# Shaping a minibinder against a Kurthia YbgA family protein

A tyrosine directly after a glycine marks the target site, a mostly helical surface rich in aromatic and basic side chains. The target is a YbgA family protein from Kurthia, possibly just one domain of it, and the binder has 76 residues. All structures and binding effects here are computed, and none is measured.

Target: MKQQEQLWATKKYHVMFYSQKHYEQIRHMMRERCTIEALQQTIDEALRQSPTLGSQINAIQHMWGYFKKMATPDEKATYVTLLEKRDVWQLLDYIRTLADRYNVSYLQKSTILQQRLS

Starting binder: NAADITLFEVDELADEIRSNDDEEVLVKENKEYLTPEAVAVIRSKIRENAEQFGNPEQVEALLKRLDKLAAKAAAQ

Each mutant carries one replacement in the binder and is compared with the parent sequence, meaning the best design so far.

## Binder helix 1 and the target's tyrosines

Problem: Binder Arg18 lies against target Gly65 and Tyr66, hydrogen-bonds to Tyr66 and, through its backbone, to Lys68, but sits near the like-charged Lys12. What does R18N do?

Solution: It is predicted to be very damaging. Asparagine keeps only the Gly65 contact, probably lacking the reach for Tyr66.

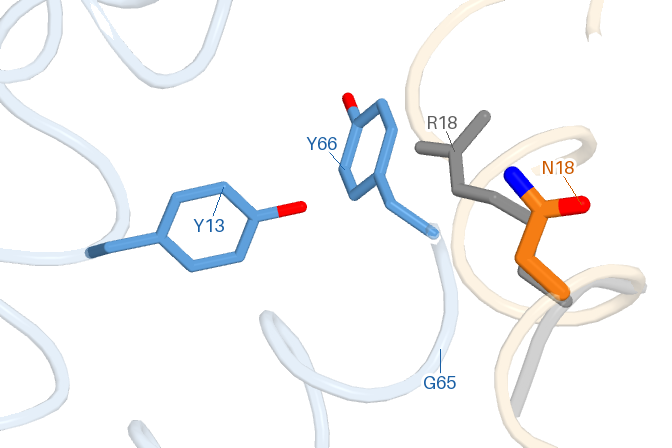
R18N near target Tyr13, Gly65 and Tyr66, with the old side chain gray, the new one orange and target residues blue. Dashes in these pictures mark polar contacts in a single prediction; the text follows the consensus of the predictions, so the two can differ.

Problem: Binder Asp11 forms a salt bridge with target Lys12 and a hydrogen bond with Tyr106. How does D11Q fare?

Solution: It is predicted to be tolerated, without gain, and is set aside. Glutamine rests against Tyr106, while binder Glu12 pairs with target Lys12 and releases Arg31. These exchanges may cancel.

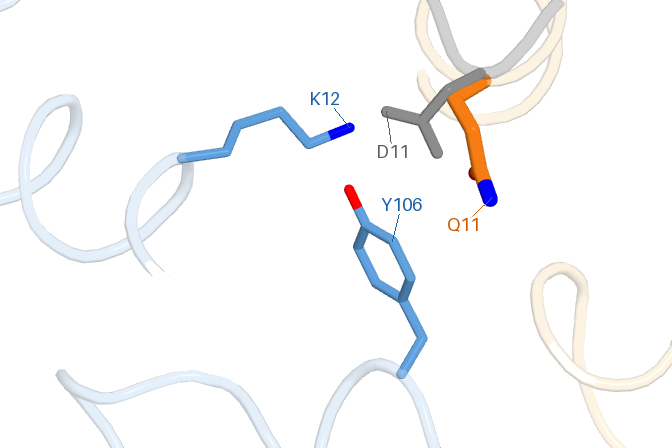
D11Q with target Lys12 and Tyr106.

Problem: What if R18A trims the binder arginine lying on target Gly65 and Tyr66 to a methyl group?

Solution: The mutant is predicted to bind far worse. Alanine makes no lasting contact, and binder Glu57 leaves target Met70. Any relief of charge repulsion apparently cannot repay these losses.

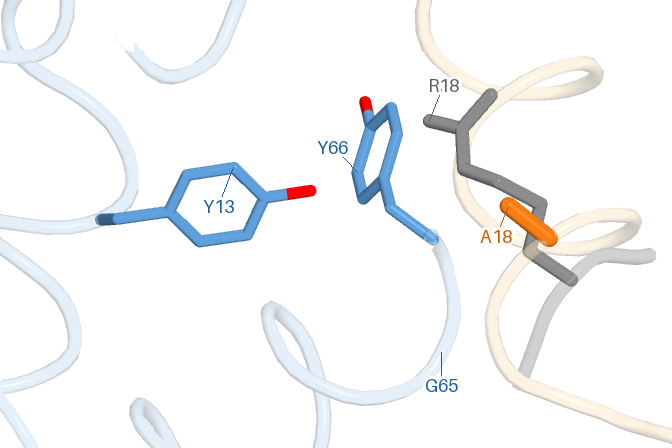
R18A with target Tyr13, Gly65 and Tyr66.

Problem: Binder Ser19 hydrogen-bonds to target His62. What follows from S19Y?

Solution: It is predicted to boost binding and joins the parent sequence. Tyrosine lies against target Gln61 and His62, and its backbone hydrogen-bonds to Lys68. The ring likely covers surface that serine leaves open.

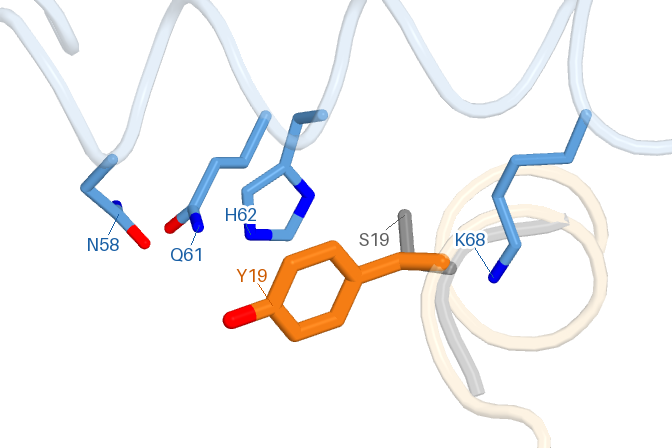
S19Y with target Asn58, Gln61, His62 and Lys68.

Problem: With Tyr19 in place, binder Asp11 still engages target Lys12 and Tyr106. What does D11Q do here?

Solution: It is expected to help and is carried forward. Glutamine again leans on Tyr106 and binder Glu12 pairs with target Lys12, while binder Asp15 now settles against target Tyr13. The differing outcomes suggest that this replacement depends on its surroundings.

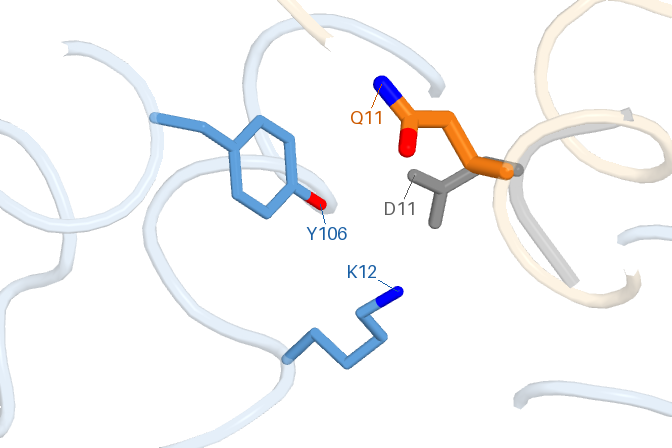
D11Q in the Tyr19 binder, with target Lys12 and Tyr106.

Problem: Binder Arg18 still touches target Gly65, Tyr66 and Lys68. How does R18N fare in the updated parent sequence?

Solution: It is predicted to diminish binding sharply. Only its Gly65 contact survives, and the binder also loses packing on target Tyr13 and Met70, suggesting that arginine steadies the wider interface.

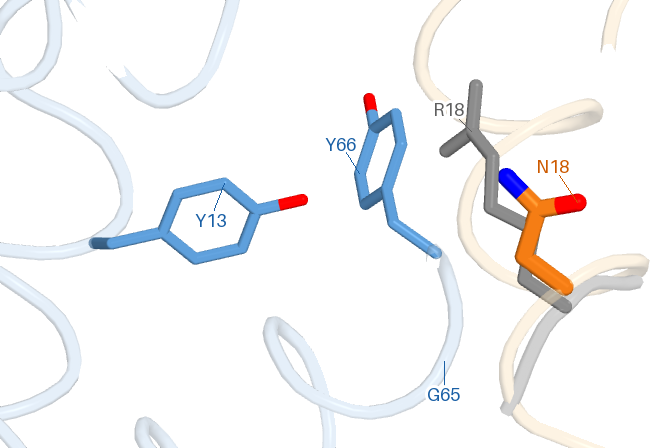
R18N in the updated binder, with target Tyr13, Gly65 and Tyr66.

## Binder helices 3 and 1

Problem: In helix 3, binder Glu51 hydrogen-bonds through its backbone to target Ser105. What is the effect of E51L?

Solution: Predicted binding is about the same, and the parent sequence stays. Leucine keeps that bond, which needs no particular side chain.

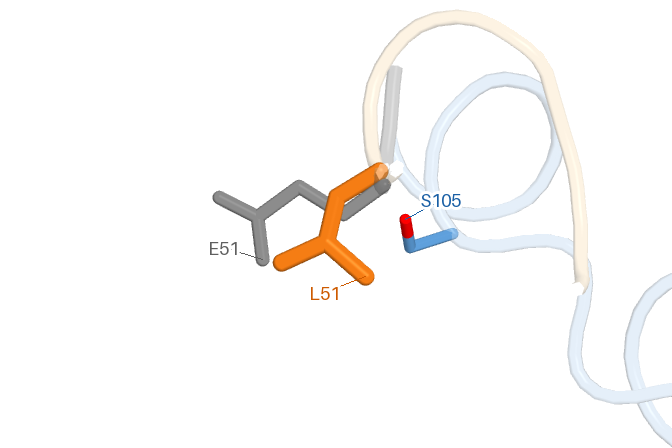
E51L with target Ser105.

Problem: Binder Gln11 rests on target Tyr106. What happens when Q11E adds a negative charge?

Solution: The replacement is expected to hurt. Glutamate only grazes target Ala9, Lys12 and Tyr106, and binder Asp15 loses its salt bridge to Lys12. A new pairing of binder Glu32 with target Arg31 does not compensate. Another acid may be unwelcome among the binder's nearby carboxylates.

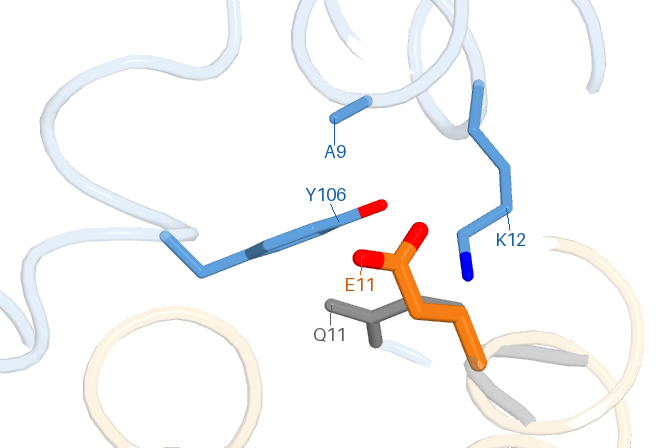
Q11E with target Ala9, Lys12 and Tyr106.

Problem: Binder Tyr19 covers target Gln61 and His62. What does removing its hydroxyl with Y19F do?

Solution: The change is predicted to be neutral, and tyrosine stays. Phenylalanine makes the same contacts, so the ring seems to be what counts.

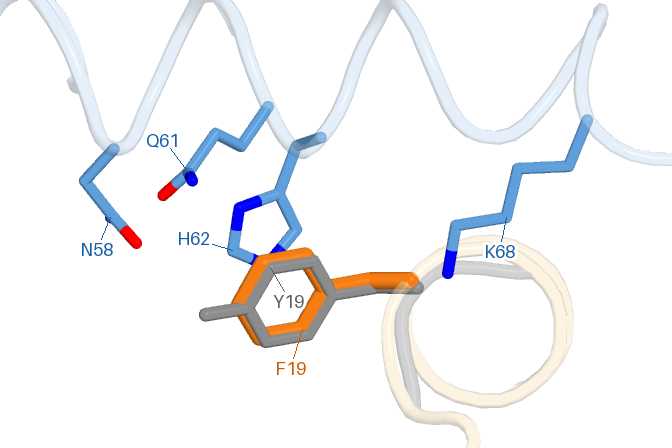
Y19F with target Asn58, Gln61, His62 and Lys68.

## Around target Tyr66 and Met70

Problem: In helix 4, binder Gln58 hydrogen-bonds to the backbone of target Tyr66 and touches Met70. How does Q58L compare?

Solution: This mutant is predicted to bind worse. Leucine nestles against target Tyr66, Met70 and Val104, but its side chain cannot hydrogen-bond, probably leaving the target backbone without a partner.

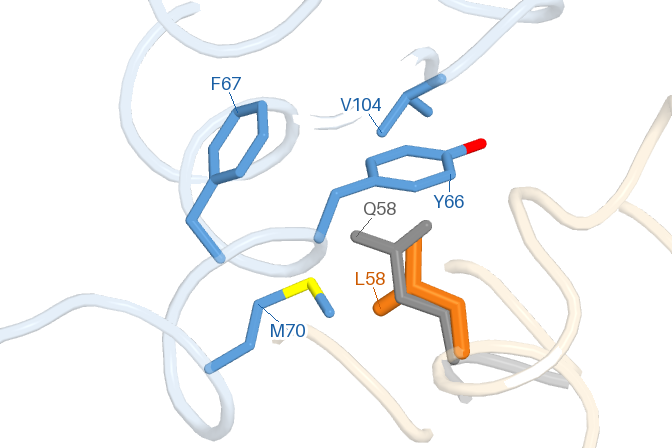
Q58L with target Tyr66, Phe67, Met70 and Val104.

Problem: Binder Arg18 both packs against and hydrogen-bonds to target Tyr66. What does the bulky R18W do?

Solution: It is expected to hurt badly. Tryptophan retains the packing and the backbone bond to target Lys68, but loses the hydrogen bond to Tyr66, even though binder Gln11 gains one there. Every substitute at position 18 gives up this bond and the positive charge, so bulk alone seems insufficient.

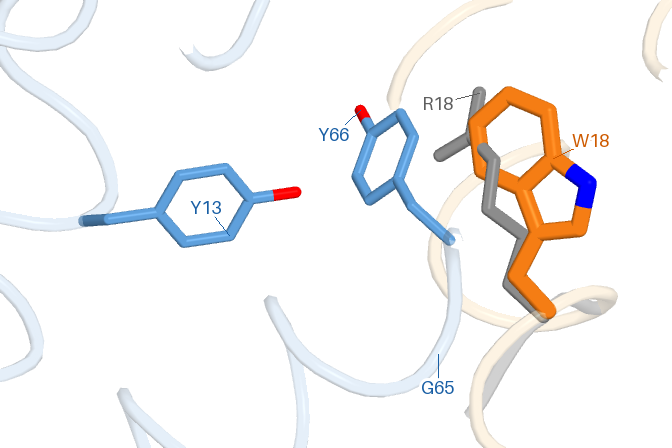
R18W with target Tyr13, Gly65 and Tyr66.

Problem: What if Q58W puts a large ring where binder Gln58 meets target Met70 and the Tyr66 backbone?

Solution: A steep drop in binding is predicted. Tryptophan touches Tyr66 but loses the hydrogen bond and Met70, and binder Asn55 lets go of the target Tyr102 backbone. The ring may be too large here.

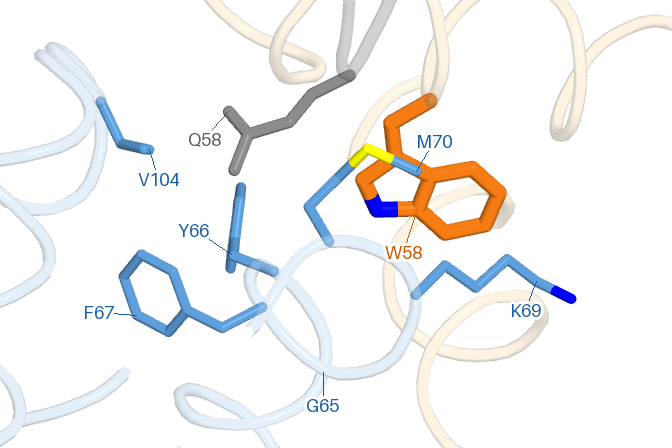
Q58W with target Gly65, Tyr66, Phe67, Lys69, Met70 and Val104.

Problem: Binder Glu57 leans on target Met70. How does the hydrophobic E57L fare?

Solution: It is predicted to be tolerated, with no advantage, and is not kept. Leucine also touches Met70, so the contact appears not to need a charge.

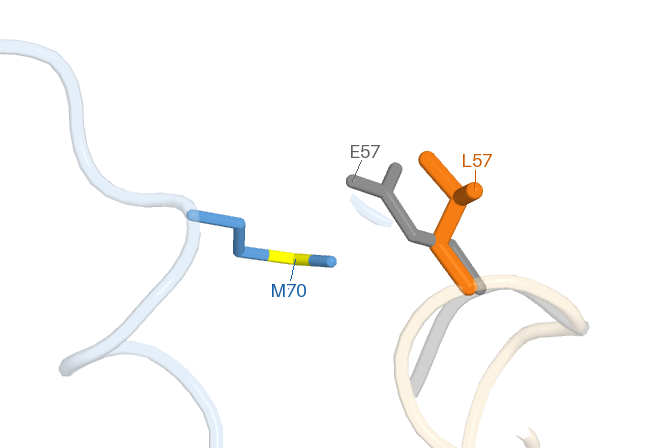
E57L with target Met70.

Problem: Binder Tyr19 lies on target Gln61 and His62. What comes of Y19R?

Solution: The mutant is predicted to bind much worse. Arginine touches and hydrogen-bonds to His62 but abandons Gln61, and binder Arg18 loses its backbone bond to target Lys68. A flexible cation is probably a poor substitute for a ring near that lysine.

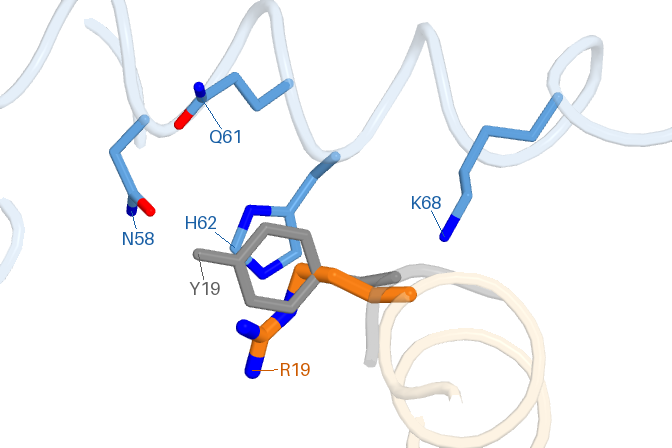
Y19R with target Asn58, Gln61, His62 and Lys68.

Problem: What if E57Q swaps the binder acid beside target Met70 for an amide?

Solution: Predicted binding hardly moves, so glutamate stays. Glutamine keeps the Met70 contact, again suggesting a permissive position.

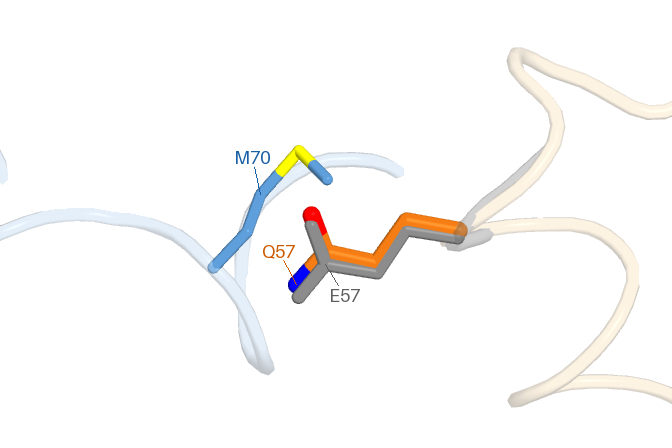
E57Q with target Met70.

## Binder helix 1 and the adjoining loop

Problem: Binder Gln11 sets its side chain against target Tyr106. How does Q11M compare?

Solution: It is predicted to diminish binding. Methionine touches target Ala9 and Tyr106, and the binder gains packing elsewhere, so the contacts do not explain the loss.

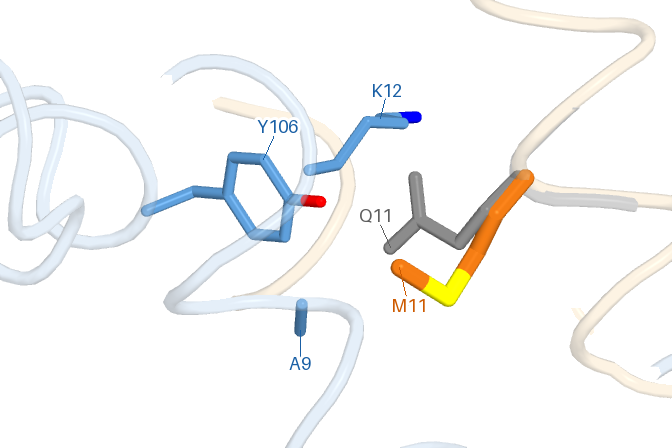
Q11M with target Ala9, Lys12 and Tyr106.

Problem: Binder Asn20, in a loop, only brushes target Lys68. What does the longer N20Q do?

Solution: No real change in binding is expected, and the parent sequence stands. Glutamine is similarly remote, so the position probably contributes little.

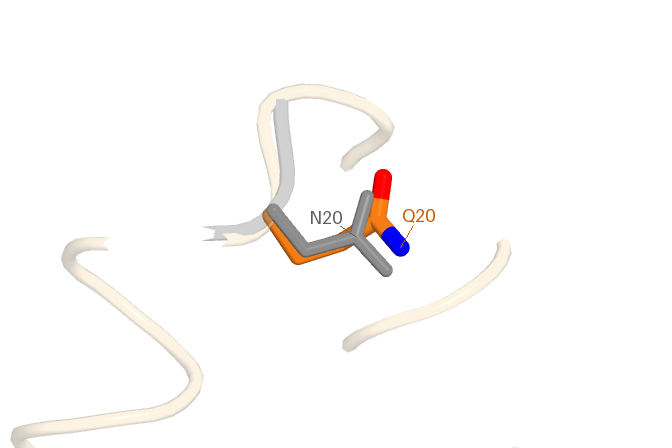
N20Q, with no target residue close enough to draw.

Problem: Binder Glu12 forms salt bridges with target Lys12 and Arg27, packs against Arg27 and hydrogen-bonds to Tyr23. What follows from shortening it with E12D?

Solution: The replacement is predicted to be advantageous and is kept. Aspartate gives up target Lys12 and Tyr23, stays against Arg27, and forms salt bridges with Arg27 and Arg31. The shorter acid may sit better between these arginines.

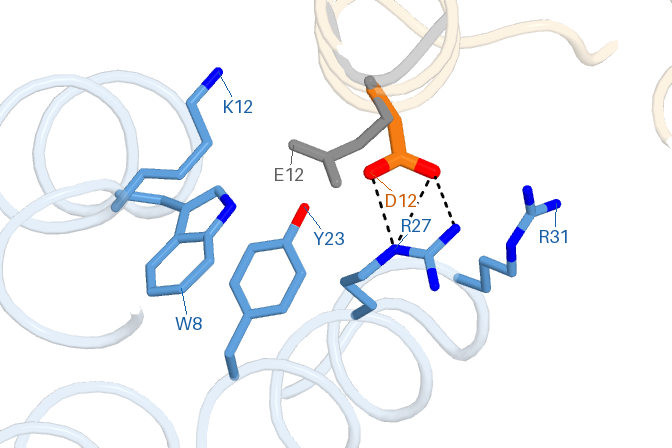
E12D with target Trp8, Lys12, Tyr23, Arg27 and Arg31.

## What the target wants

The best design combines S19Y, D11Q and E12D. It is predicted to bind far better than the starting binder, and its interface is modelled with confidence.

Final binder: NAADITLFEVQDLADEIRYNDDEEVLVKENKEYLTPEAVAVIRSKIRENAEQFGNPEQVEALLKRLDKLAAKAAAQ

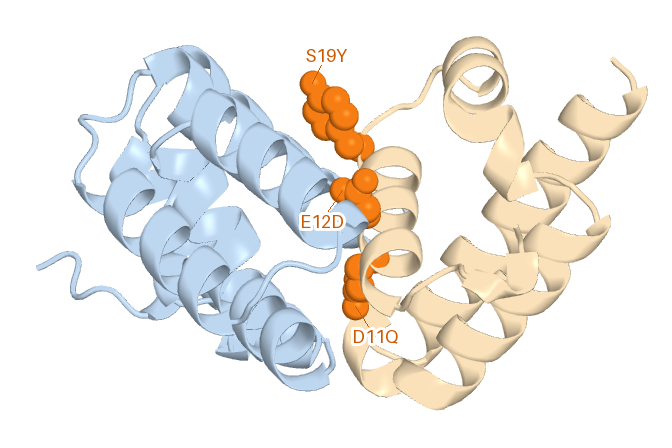
The final complex, with the target pale blue, the binder pale orange and the side chains that differ from the start as orange spheres.

The predictions favor an interface carried by binder helix 1. They call for arginine at position 18, against target Gly65 and Tyr66, and an aromatic ring at 19, over target Gln61 and His62. Glutamine suits position 11, beside target Tyr106, once Tyr19 is present, and aspartate suits position 12, facing target Arg27 and Arg31. In helix 4, they favor glutamine at 58 to hydrogen-bond to the target's Tyr66 backbone.

Binder Phe8, against target Trp8, Arg27 and Met30, and binder Asp15, against target Lys12 and Tyr13, also sit in the modelled interface, though neither is varied here. Binder positions 20, 51 and 57 appear indifferent to the replacements tried.

The predictions argue against replacing binder Arg18, and against arginine at 19, glutamate or methionine at 11, and leucine or tryptophan at 58. Extra hydrophobic contact does not appear to repay a lost hydrogen bond to target Tyr66.